Sequence changes in a 63-residue minibinder against the beta-hydroxyacyl-ACP dehydratase of Alistipes

The target is a beta-hydroxyacyl-ACP dehydratase from Alistipes, an enzyme of the family that removes water from acyl chains during bacterial fatty acid synthesis. The sequence used may be one domain of the protein.

Target sequence: MKLLNDFFSIVHSEDTPDGCGYTLRLNADHAIFQAHFPGNPITPGVCIIQIVSELLELQTQQKPELRNIANVKFLNILSPQEHPEVQAEIRLAADENGNYKIKAALKSGDTLFAQLSIRYADDSES

The site combines helical residues (among them A31, I32, A35, V46, I49 and Q50), strand residues (E65 to I69, V72 and F74) and the loops beside them. Much of it is nonpolar, with charge at E65 and R67. The binder is a small protein of three helices and a loop-like tail.

Starting binder sequence: NEEEFEALIDKFLKKYGPIFKEVLGMDEEELKKYLHRIAKNLSSYEFKQLFGGPPFDFEEEED

Predicted starting complex, target first:
Amino acid sequence: MKLLNDFFSIVHSEDTPDGCGYTLRLNADHAIFQAHFPGNPITPGVCIIQIVSELLELQTQQKPELRNIANVKFLNILSPQEHPEVQAEIRLAADENGNYKIKAALKSGDTLFAQLSIRYADDSES
Amino acid sequence: NEEEFEALIDKFLKKYGPIFKEVLGMDEEELKKYLHRIAKNLSSYEFKQLFGGPPFDFEEEED
Repeated sequence: MKLLNDFFSIVHSEDTPDGCGYTLRLNADHAIFQAHFPGNPITPGVCIIQIVSELLELQTQQKPELRNIANVKFLNILSPQEHPEVQAEIRLAADENGNYKIKAALKSGDTLFAQLSIRYADDSES
Repeated sequence: NEEEFEALIDKFLKKYGPIFKEVLGMDEEELKKYLHRIAKNLSSYEFKQLFGGPPFDFEEEED
């Protein structure tokens, strides 16, 4: 885990029928936010992808490797100053080849920040 | 286009490479490979969103 308990922390988690729901707290004082951007902290999309990867690692107890991003939409800017807590809804499915497909959404109340479809391998070699 | 992606990746690595290297534990070449993998199926617009959202302009970062 590279971001967990450093860039973000898990405040609450709930099991769902096809995945998990999380309440995350962003660390607004993190060096990434100082760099991106000074005086105007904005969560980089690459960090959102890494957060989803780490939540998947917790859920599966494995280190899945990202294969590609099938779809991504960043609908609103996620600022830790305006939204220090964010809800992550993760839906996990295996495809016909045993790879993982993740559908993730980050939101706060009625504000939707991101929707992601990411493919992961369950084999570290590929 | 591919030249646009390479330019965006190079700009990101120049400005933010050291901090992301420390946080992600990747050297510059590994981080570059990671960014290329992320970008594989994205439009240039979607790829720019990874760095802070639309319509982000890299030229105004010199202050």

All the structures and binding effects described here were calculated, and none has been tested in the laboratory. In the starting model, helix 1 of the binder lay against target residues 31 to 50, helix 2 faced I49 and I69, and helix 3 placed L50 against the target's G45, V46 and F74. Each design below was compared with the best design so far.

The first design paired Y34T in helix 2 with E46F in helix 3. The pair was predicted to be harmful, and the starting design was kept. Y34 had made only slight contact with the target's I49, and E46 had just reached V72. The variant's model was too uncertain for new contacts to be read. Threonine is much smaller than tyrosine, which may have cost reach toward I49, but the two swaps were not separated.

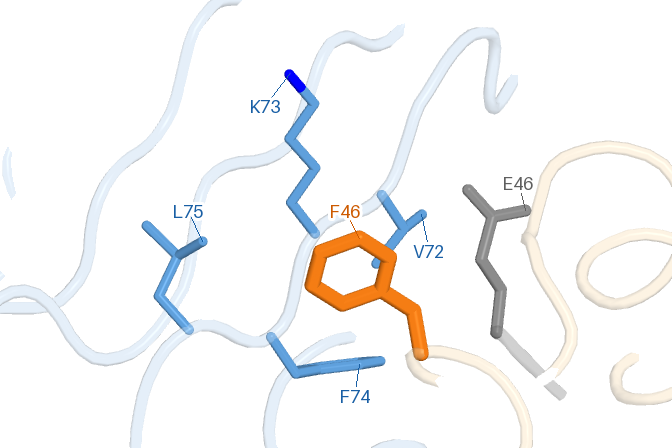
Close-up of E46F, with the old side chain in gray, the new one in orange and target residues V72, K73, F74 and L75 in blue. Only one of the repeated predictions is pictured each time, with dashes for its possible hydrogen bonds; the text follows the consensus of the predictions, so the two can differ.

Next came L24E in helix 1, K40R in helix 2 and F56M in the tail. Predicted binding was weaker, so none of the three was carried forward. L24 had packed on the target's Q50, while K40 and F56 had no steady contact with the target. Again the modelled pose was not dependable. Glutamate put a charge where a nonpolar side chain had packed, a plausible cause that this combination cannot prove.

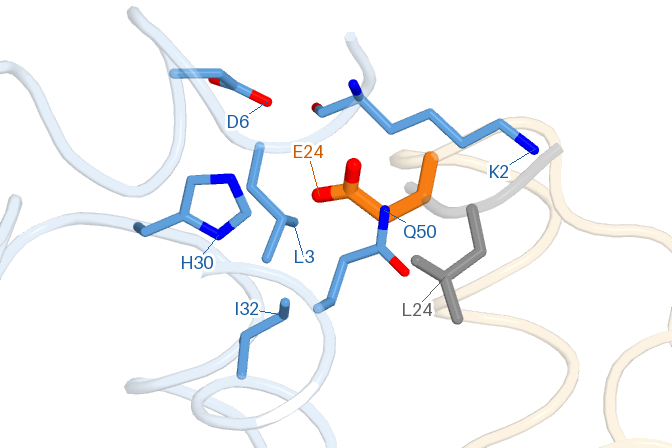
Close-up of L24E, with the variant laid onto the earlier design's pose and target residues K2, L3, D6, H30, I32 and Q50 drawn.

The third design held F20P in helix 1 and E46L and L50K in helix 3. The calculation disfavored it, and the starting design remained the reference. F20 had packed on the target's I32, P44, V46 and C47. L50 had packed on G45, V46 and F74, and its backbone had bonded to the backbones of G45 and V46. E46 had only grazed V72. No reliable new contacts could be assigned. Proline fits poorly inside a helix and lysine brings charge to a nonpolar contact, so either may have contributed.

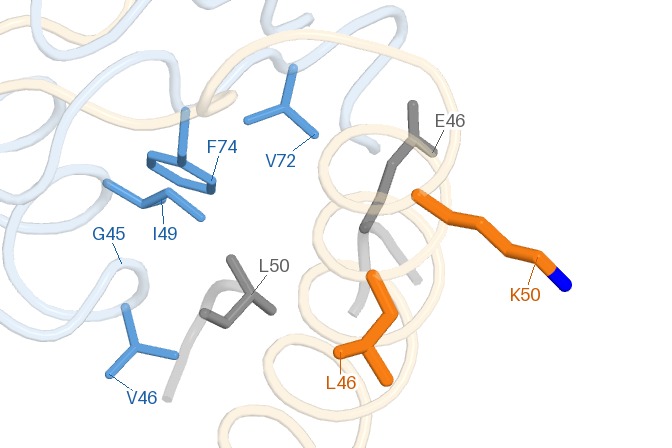
Close-up of L50K and E46L, with the variant laid onto the earlier design's pose and target residues G45, V46, I49, V72 and F74 drawn.

Y34F was then tried alone. It was predicted to be harmless, with no real gain, and Y34 was retained. The phenylalanine packed on the target's L66 and I69, where the tyrosine had touched I49 lightly. Elsewhere V23 gained contact with Q50, P54 with F37, and the Q49 backbone with that of G45, while F20 lost P44. The swap removes a hydroxyl but keeps the aromatic ring, which may be why so little changed.

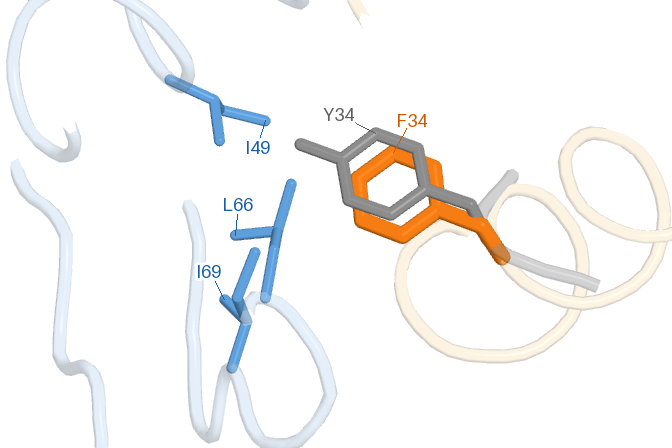
Close-up of Y34F, with the old binder laid onto the new pose and target residues I49, L66 and I69 drawn.

The following design joined I19M in helix 1 to E61L near the end of the tail. Predicted binding was about the same, and the swaps were not adopted. I19 had made light contact with the target's A31, I32 and A35, and E61 had no steady contact. The new pose was not clear enough to show what M19 touched. Methionine is also nonpolar, which fits a neutral result at a lightly used position.

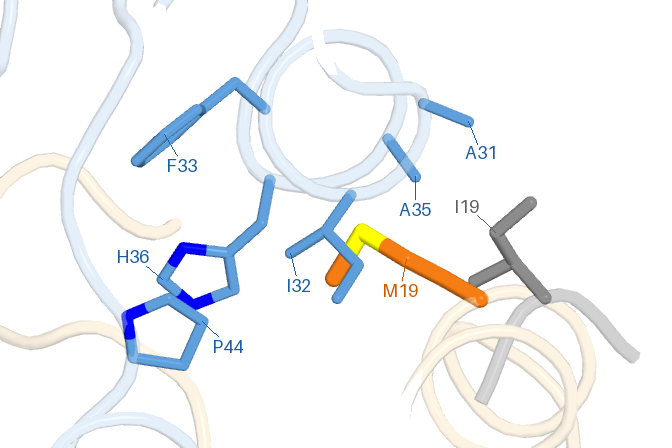
Close-up of I19M, with the variant laid onto the earlier design's pose and target residues A31, I32, F33, A35, H36 and P44 drawn.

Position 19 was changed again, this time by I19Y alone. The calculation neither favored nor disfavored it, and I19 stayed. The larger tyrosine packed on the target's A31 and A35, firmer contact than the isoleucine had made. That added contact brought no computed benefit, and the contacts do not say why.

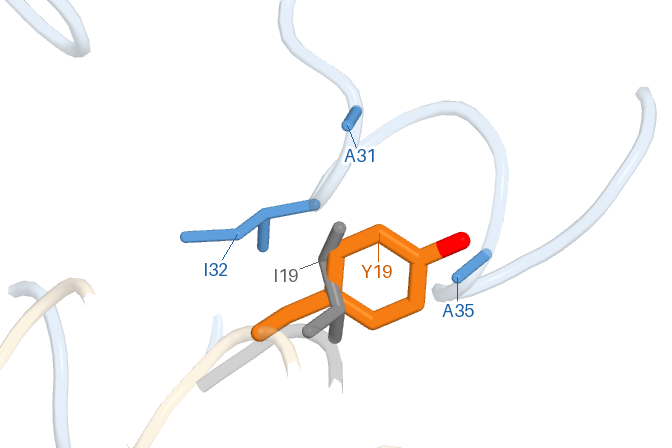
Close-up of I19Y, with target residues A31, I32 and A35 drawn.

L24F, in helix 1, was also tested by itself. It was predicted to boost binding, and it became part of the best design so far. L24 had packed on the target's Q50; F24 packed on both Q50 and K2. In helix 2, R37 now packed on E65, formed a salt bridge with it, and bonded through its side chain to the backbone of L66. The larger aromatic side chain probably helped by covering more of the target, though the new R37 contacts may share in the effect.

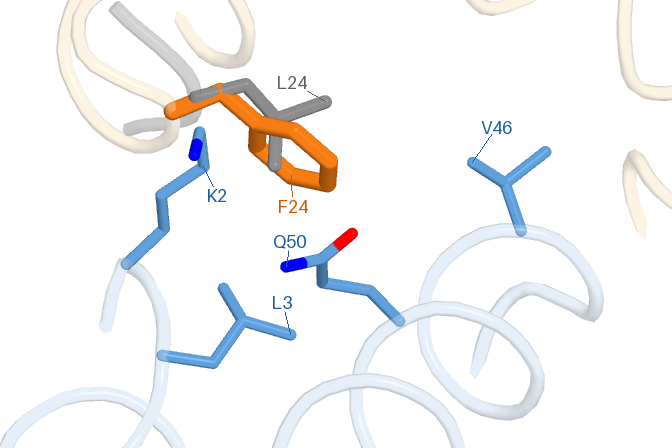
Close-up of L24F, with target residues K2, L3, V46 and Q50 drawn.

With F24 in place, the next design combined Y16K in helix 1, F51M in helix 3 and F58Y in the tail. The set was computed to be neutral, and the best design so far was unchanged. Y16 had packed on the target's A35 and H36; K16 kept only H36. The backbone bond from F51 to H36 gave way to a light touch by M51. Position 58 stayed clear of the target, and F24 gained V46. That gain may have offset the losses.

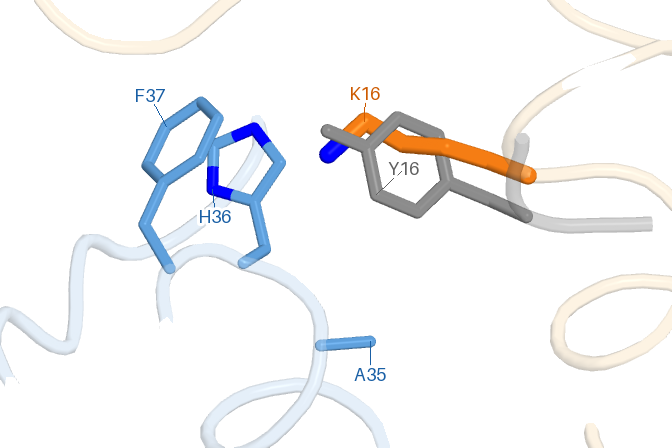
Close-up of Y16K, with target residues A35, H36 and F37 drawn.

F24M and L50F were then introduced together. This was predicted to diminish binding, and F24 and L50 were both kept. F24 had packed on the target's K2 and Q50. L50 had packed on I49 and F74 while its backbone paired with G45 and V46. What replaced these contacts could not be read with confidence. Phenylalanine is bulkier than leucine and may have crowded position 50, but the loss of F24 is an equally open explanation.

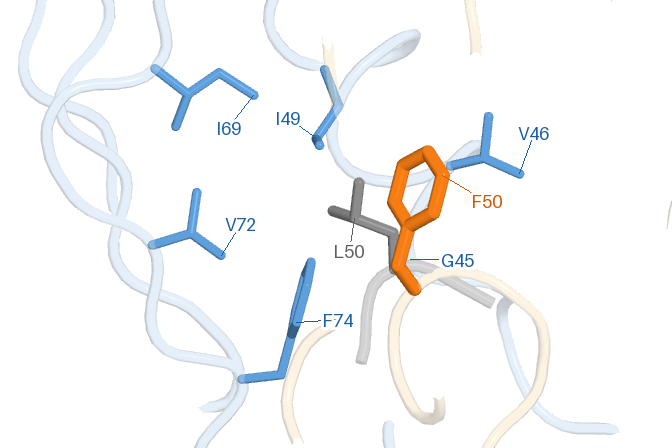
Close-up of L50F, with target residues G45, V46, I49, I69, V72 and F74 drawn.

Another pair set K40P in helix 2 beside L50D in helix 3. It was computed to be strongly unfavorable, and neither swap was kept. K40 had no steady target contact, whereas L50 had the same packing and backbone bonds as before. The variant gave no trustworthy pose. Aspartate would put a negative charge beside the target's nonpolar I49 and F74, and proline could disturb helix 2; the design does not tell these apart.

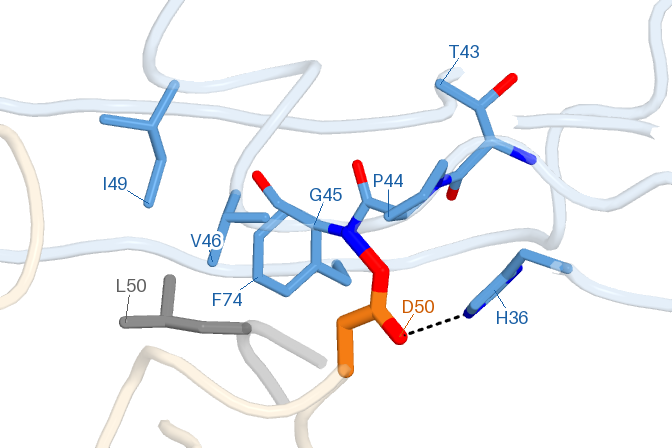
Close-up of L50D, with target residues H36, T43, P44, G45, V46, I49 and F74 drawn.

The next design carried F20Y, L50S and F58R. Predicted binding was essentially unchanged, so the earlier residues were retained. Y20 kept its packing on the target's I32 and C47, lost P44, and gained a hydrogen bond to H36. S50 kept a backbone bond with V46 but lost the one with G45 and the packing on I49 and F74. R58 stayed off the target, and F51 lost its backbone bond to H36. The new bond from tyrosine may have compensated for the lost packing.

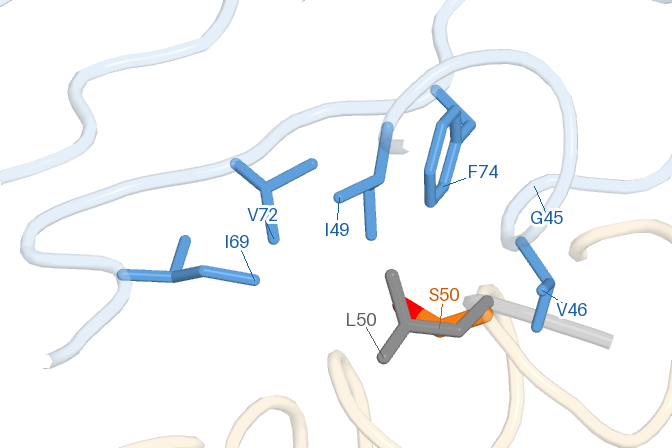
Close-up of L50S, with target residues G45, V46, I49, I69, V72 and F74 drawn.

I19V was a single swap in helix 1. It was predicted to be harmless but no better, and isoleucine remained. V19 packed on the target's A31 and I32, just as I19 had. Farther away, Y16 lost H36, R37 lost its packing on E65, and I38 lost I49. The similar nonpolar character of the two residues fits the result, though the contacts do not explain why the distant losses carried no penalty.

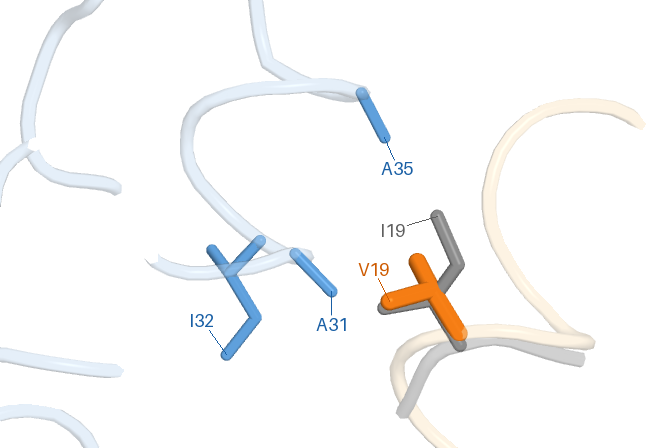
Close-up of I19V, with target residues A31, I32 and A35 drawn.

N41D, in the loop after helix 2, was combined with L50V in helix 3. The pair was favored by the calculation, and both swaps were carried forward. N41 had only brushed the target's N68 and I69; D41 formed a hydrogen bond to N68. V50 packed on I49, V72 and F74 but lost both backbone bonds of L50. F12 gained V46, the K40 side chain bonded to the backbone of R67, and that of E46 to the backbone of V72. I38 lost I69, and F51 lost its backbone bond to H36. The added polar bonds may have outweighed these losses, but credit cannot be divided between the swaps.

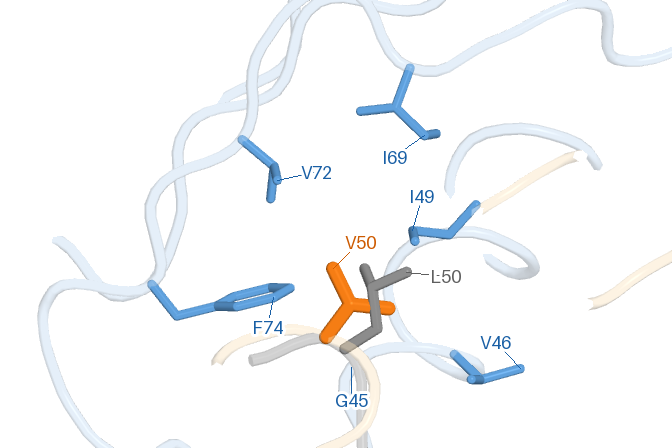
Close-up of L50V, with target residues G45, V46, I49, I69, V72 and F74 drawn.

E22K in helix 1 and F51L in helix 3 were added next. Predicted binding was stronger, and this became the best design so far. Position 22 did not touch the target before or after. F51 had packed on the target's V46, and L51 made no steady contact. The backbone of V50 now paired with G45 and V46, and that of G52 with G45. F12 and L35 lost V46, and K40 lost its bond to R67. The restored backbone pairing is a possible reason, though the preceding improvement had come without it.

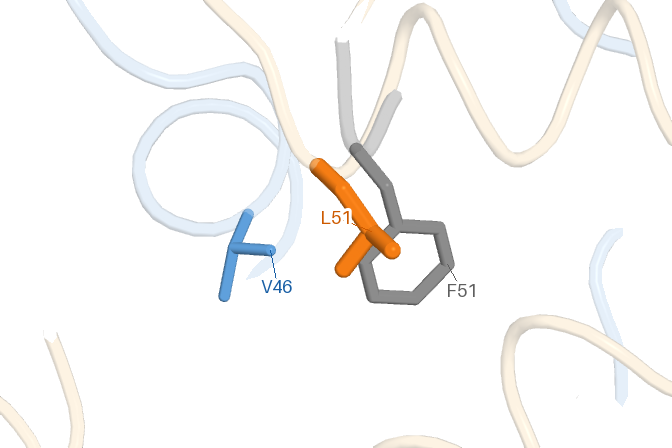
Close-up of F51L, with target residue V46 drawn.

The next design had Q49V in helix 3 and P54W in the loop that follows. It was predicted to be harmful, and Q49 and P54 were kept. V49 still packed on the target's F74. P54 had packed on P44, G45 and F74, while W54 packed on F37 instead. V50 gained G45 and V72 but lost I49; F20 lost P44, and E46 lost V72. The bulk of tryptophan may have upset the loop's earlier contacts, but Q49V could also have contributed.

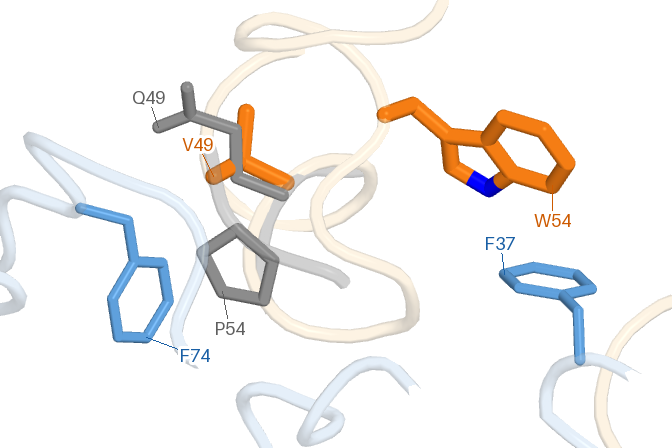
Close-up of P54W and Q49V, with the old binder laid onto the new pose and target residues F37 and F74 drawn.

K40A in helix 2 was then paired with Q49D in helix 3. Predicted binding was far weaker, and the pair was dropped. K40 had lightly touched the target's R67 and N68, and A40 touched nothing. Q49 had packed on F74, whereas D49 only skimmed G45. R37 lost its salt bridge and packing with E65 and packed on R67 instead, and the F24 backbone lost its bond to K2. Loss of the salt bridge is a likely part of the harm, whichever swap caused it.

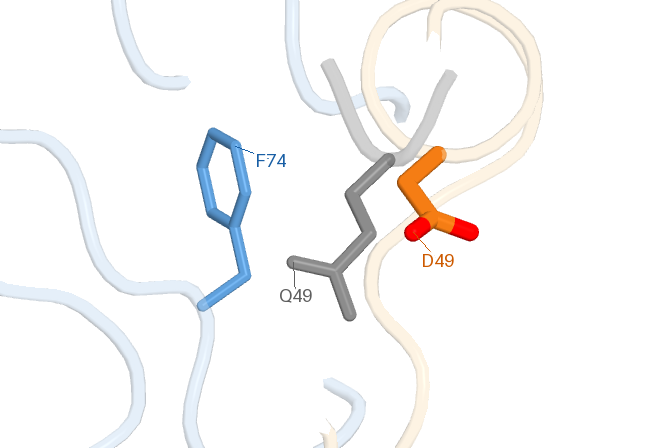
Close-up of Q49D, with target residue F74 drawn.

L42F, in the loop after helix 2, was joined with V50I in helix 3. The calculation strongly disfavored the pair, and L42 and V50 stayed. F42 kept the target's I69 and added V72. I50 kept both backbone bonds and its packing on V46 and F74, but lost I49. I19 gained A31, while I38 lost L66, E46 lost V72, and the F24 backbone lost K2. Both new side chains are larger than the old ones, so crowding is possible, but the contacts do not account for so large a drop.

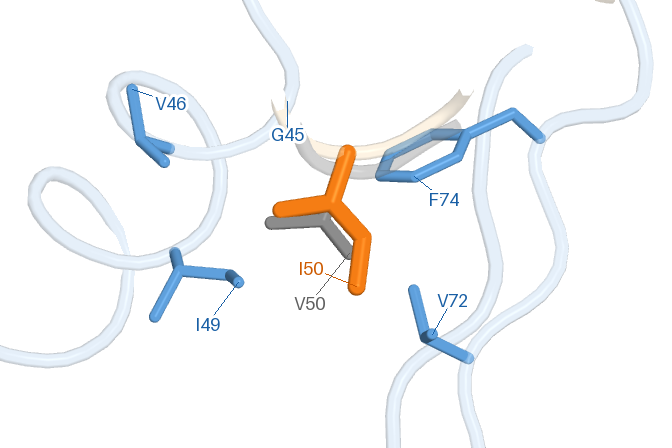
Close-up of V50I, with target residues G45, V46, I49, V72 and F74 drawn.

Another design brought together V23A in helix 1 and P54G and D57L in the tail. It was computed to be favorable, and all three swaps were adopted. V23 had packed on the target's H30 and I32; A23 kept I32. P54 had packed on P44, G45 and F74, and G54 made only light contact with T43, G45 and F74. L57, like D57, had no steady contact. I19 gained A31, F24 gained C47 and P55 gained F74, while the F24 backbone lost K2. The smaller glycine may have let the neighboring P55 settle on F74, but no single swap can be credited.

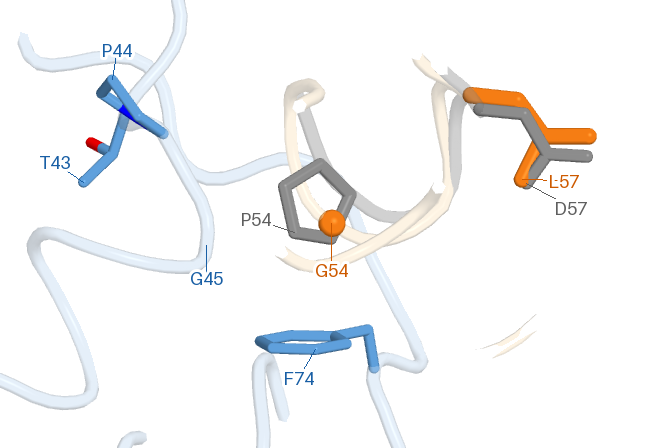
Close-up of P54G and D57L, with target residues T43, P44, G45 and F74 drawn.

That design was the best overall, with predicted binding far stronger than the start. It carries E22K, V23A, L24F, N41D, L50V, F51L, P54G and D57L.

Final binder sequence: NEEEFEALIDKFLKKYGPIFKKAFGMDEEELKKYLHRIAKDLSSYEFKQVLGGGPFLFEEEED

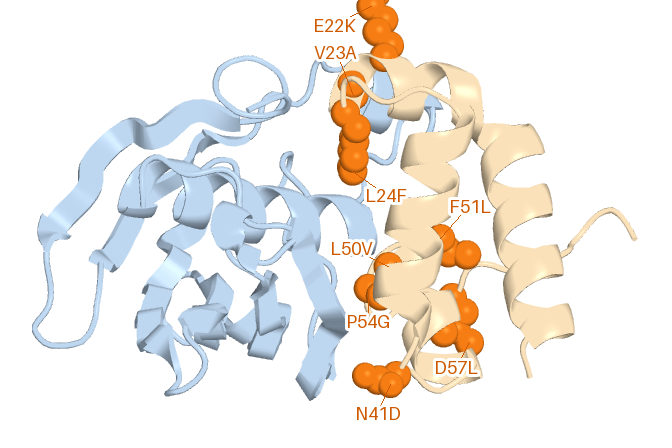
The whole final complex, with the target in pale blue, the binder in pale orange and the side chains that differ from the start as orange spheres.

For this target, the predictions favor a nonpolar face on helix 1. F20 covers the target's I32, P44, V46 and C47, and tyrosine was tolerated there within a neutral set. Position 24 has the clearest lesson, because L24F improved the prediction alone: a large aromatic side chain suits the surface formed by L3, V46, C47 and Q50. Position 19 accepted methionine, tyrosine and valine without a real change, so it offers little to gain.

On helix 2, the model favors keeping R37 opposite the target's E65 and nonpolar I38 against I49, L66 and I69. An aromatic residue at 34 appears sufficient, since Y34F was neutral. In the next loop, aspartate at 41 can bond to N68, and leucine at 42 packs on I69.

On helix 3, valine at 50 looks best, packing on V46, I49 and F74 while its backbone pairs with G45 and V46. Serine was tolerated in a combination, whereas the designs with lysine, aspartate, phenylalanine or isoleucine there all did worse, each alongside other swaps. Keeping Q49 on F74 and E46 near V72 is also the safer course, since every design that changed either one was worse. In the tail, small G54 with P55 on F74 belongs to the best design, while tryptophan at 54 was part of a weaker one.

The predictions therefore advise against charge at positions 24 and 50, proline within the helices, and extra bulk at 50 or 54. Most of these cautions rest on combined swaps, and would need single changes, and then experiments, to confirm.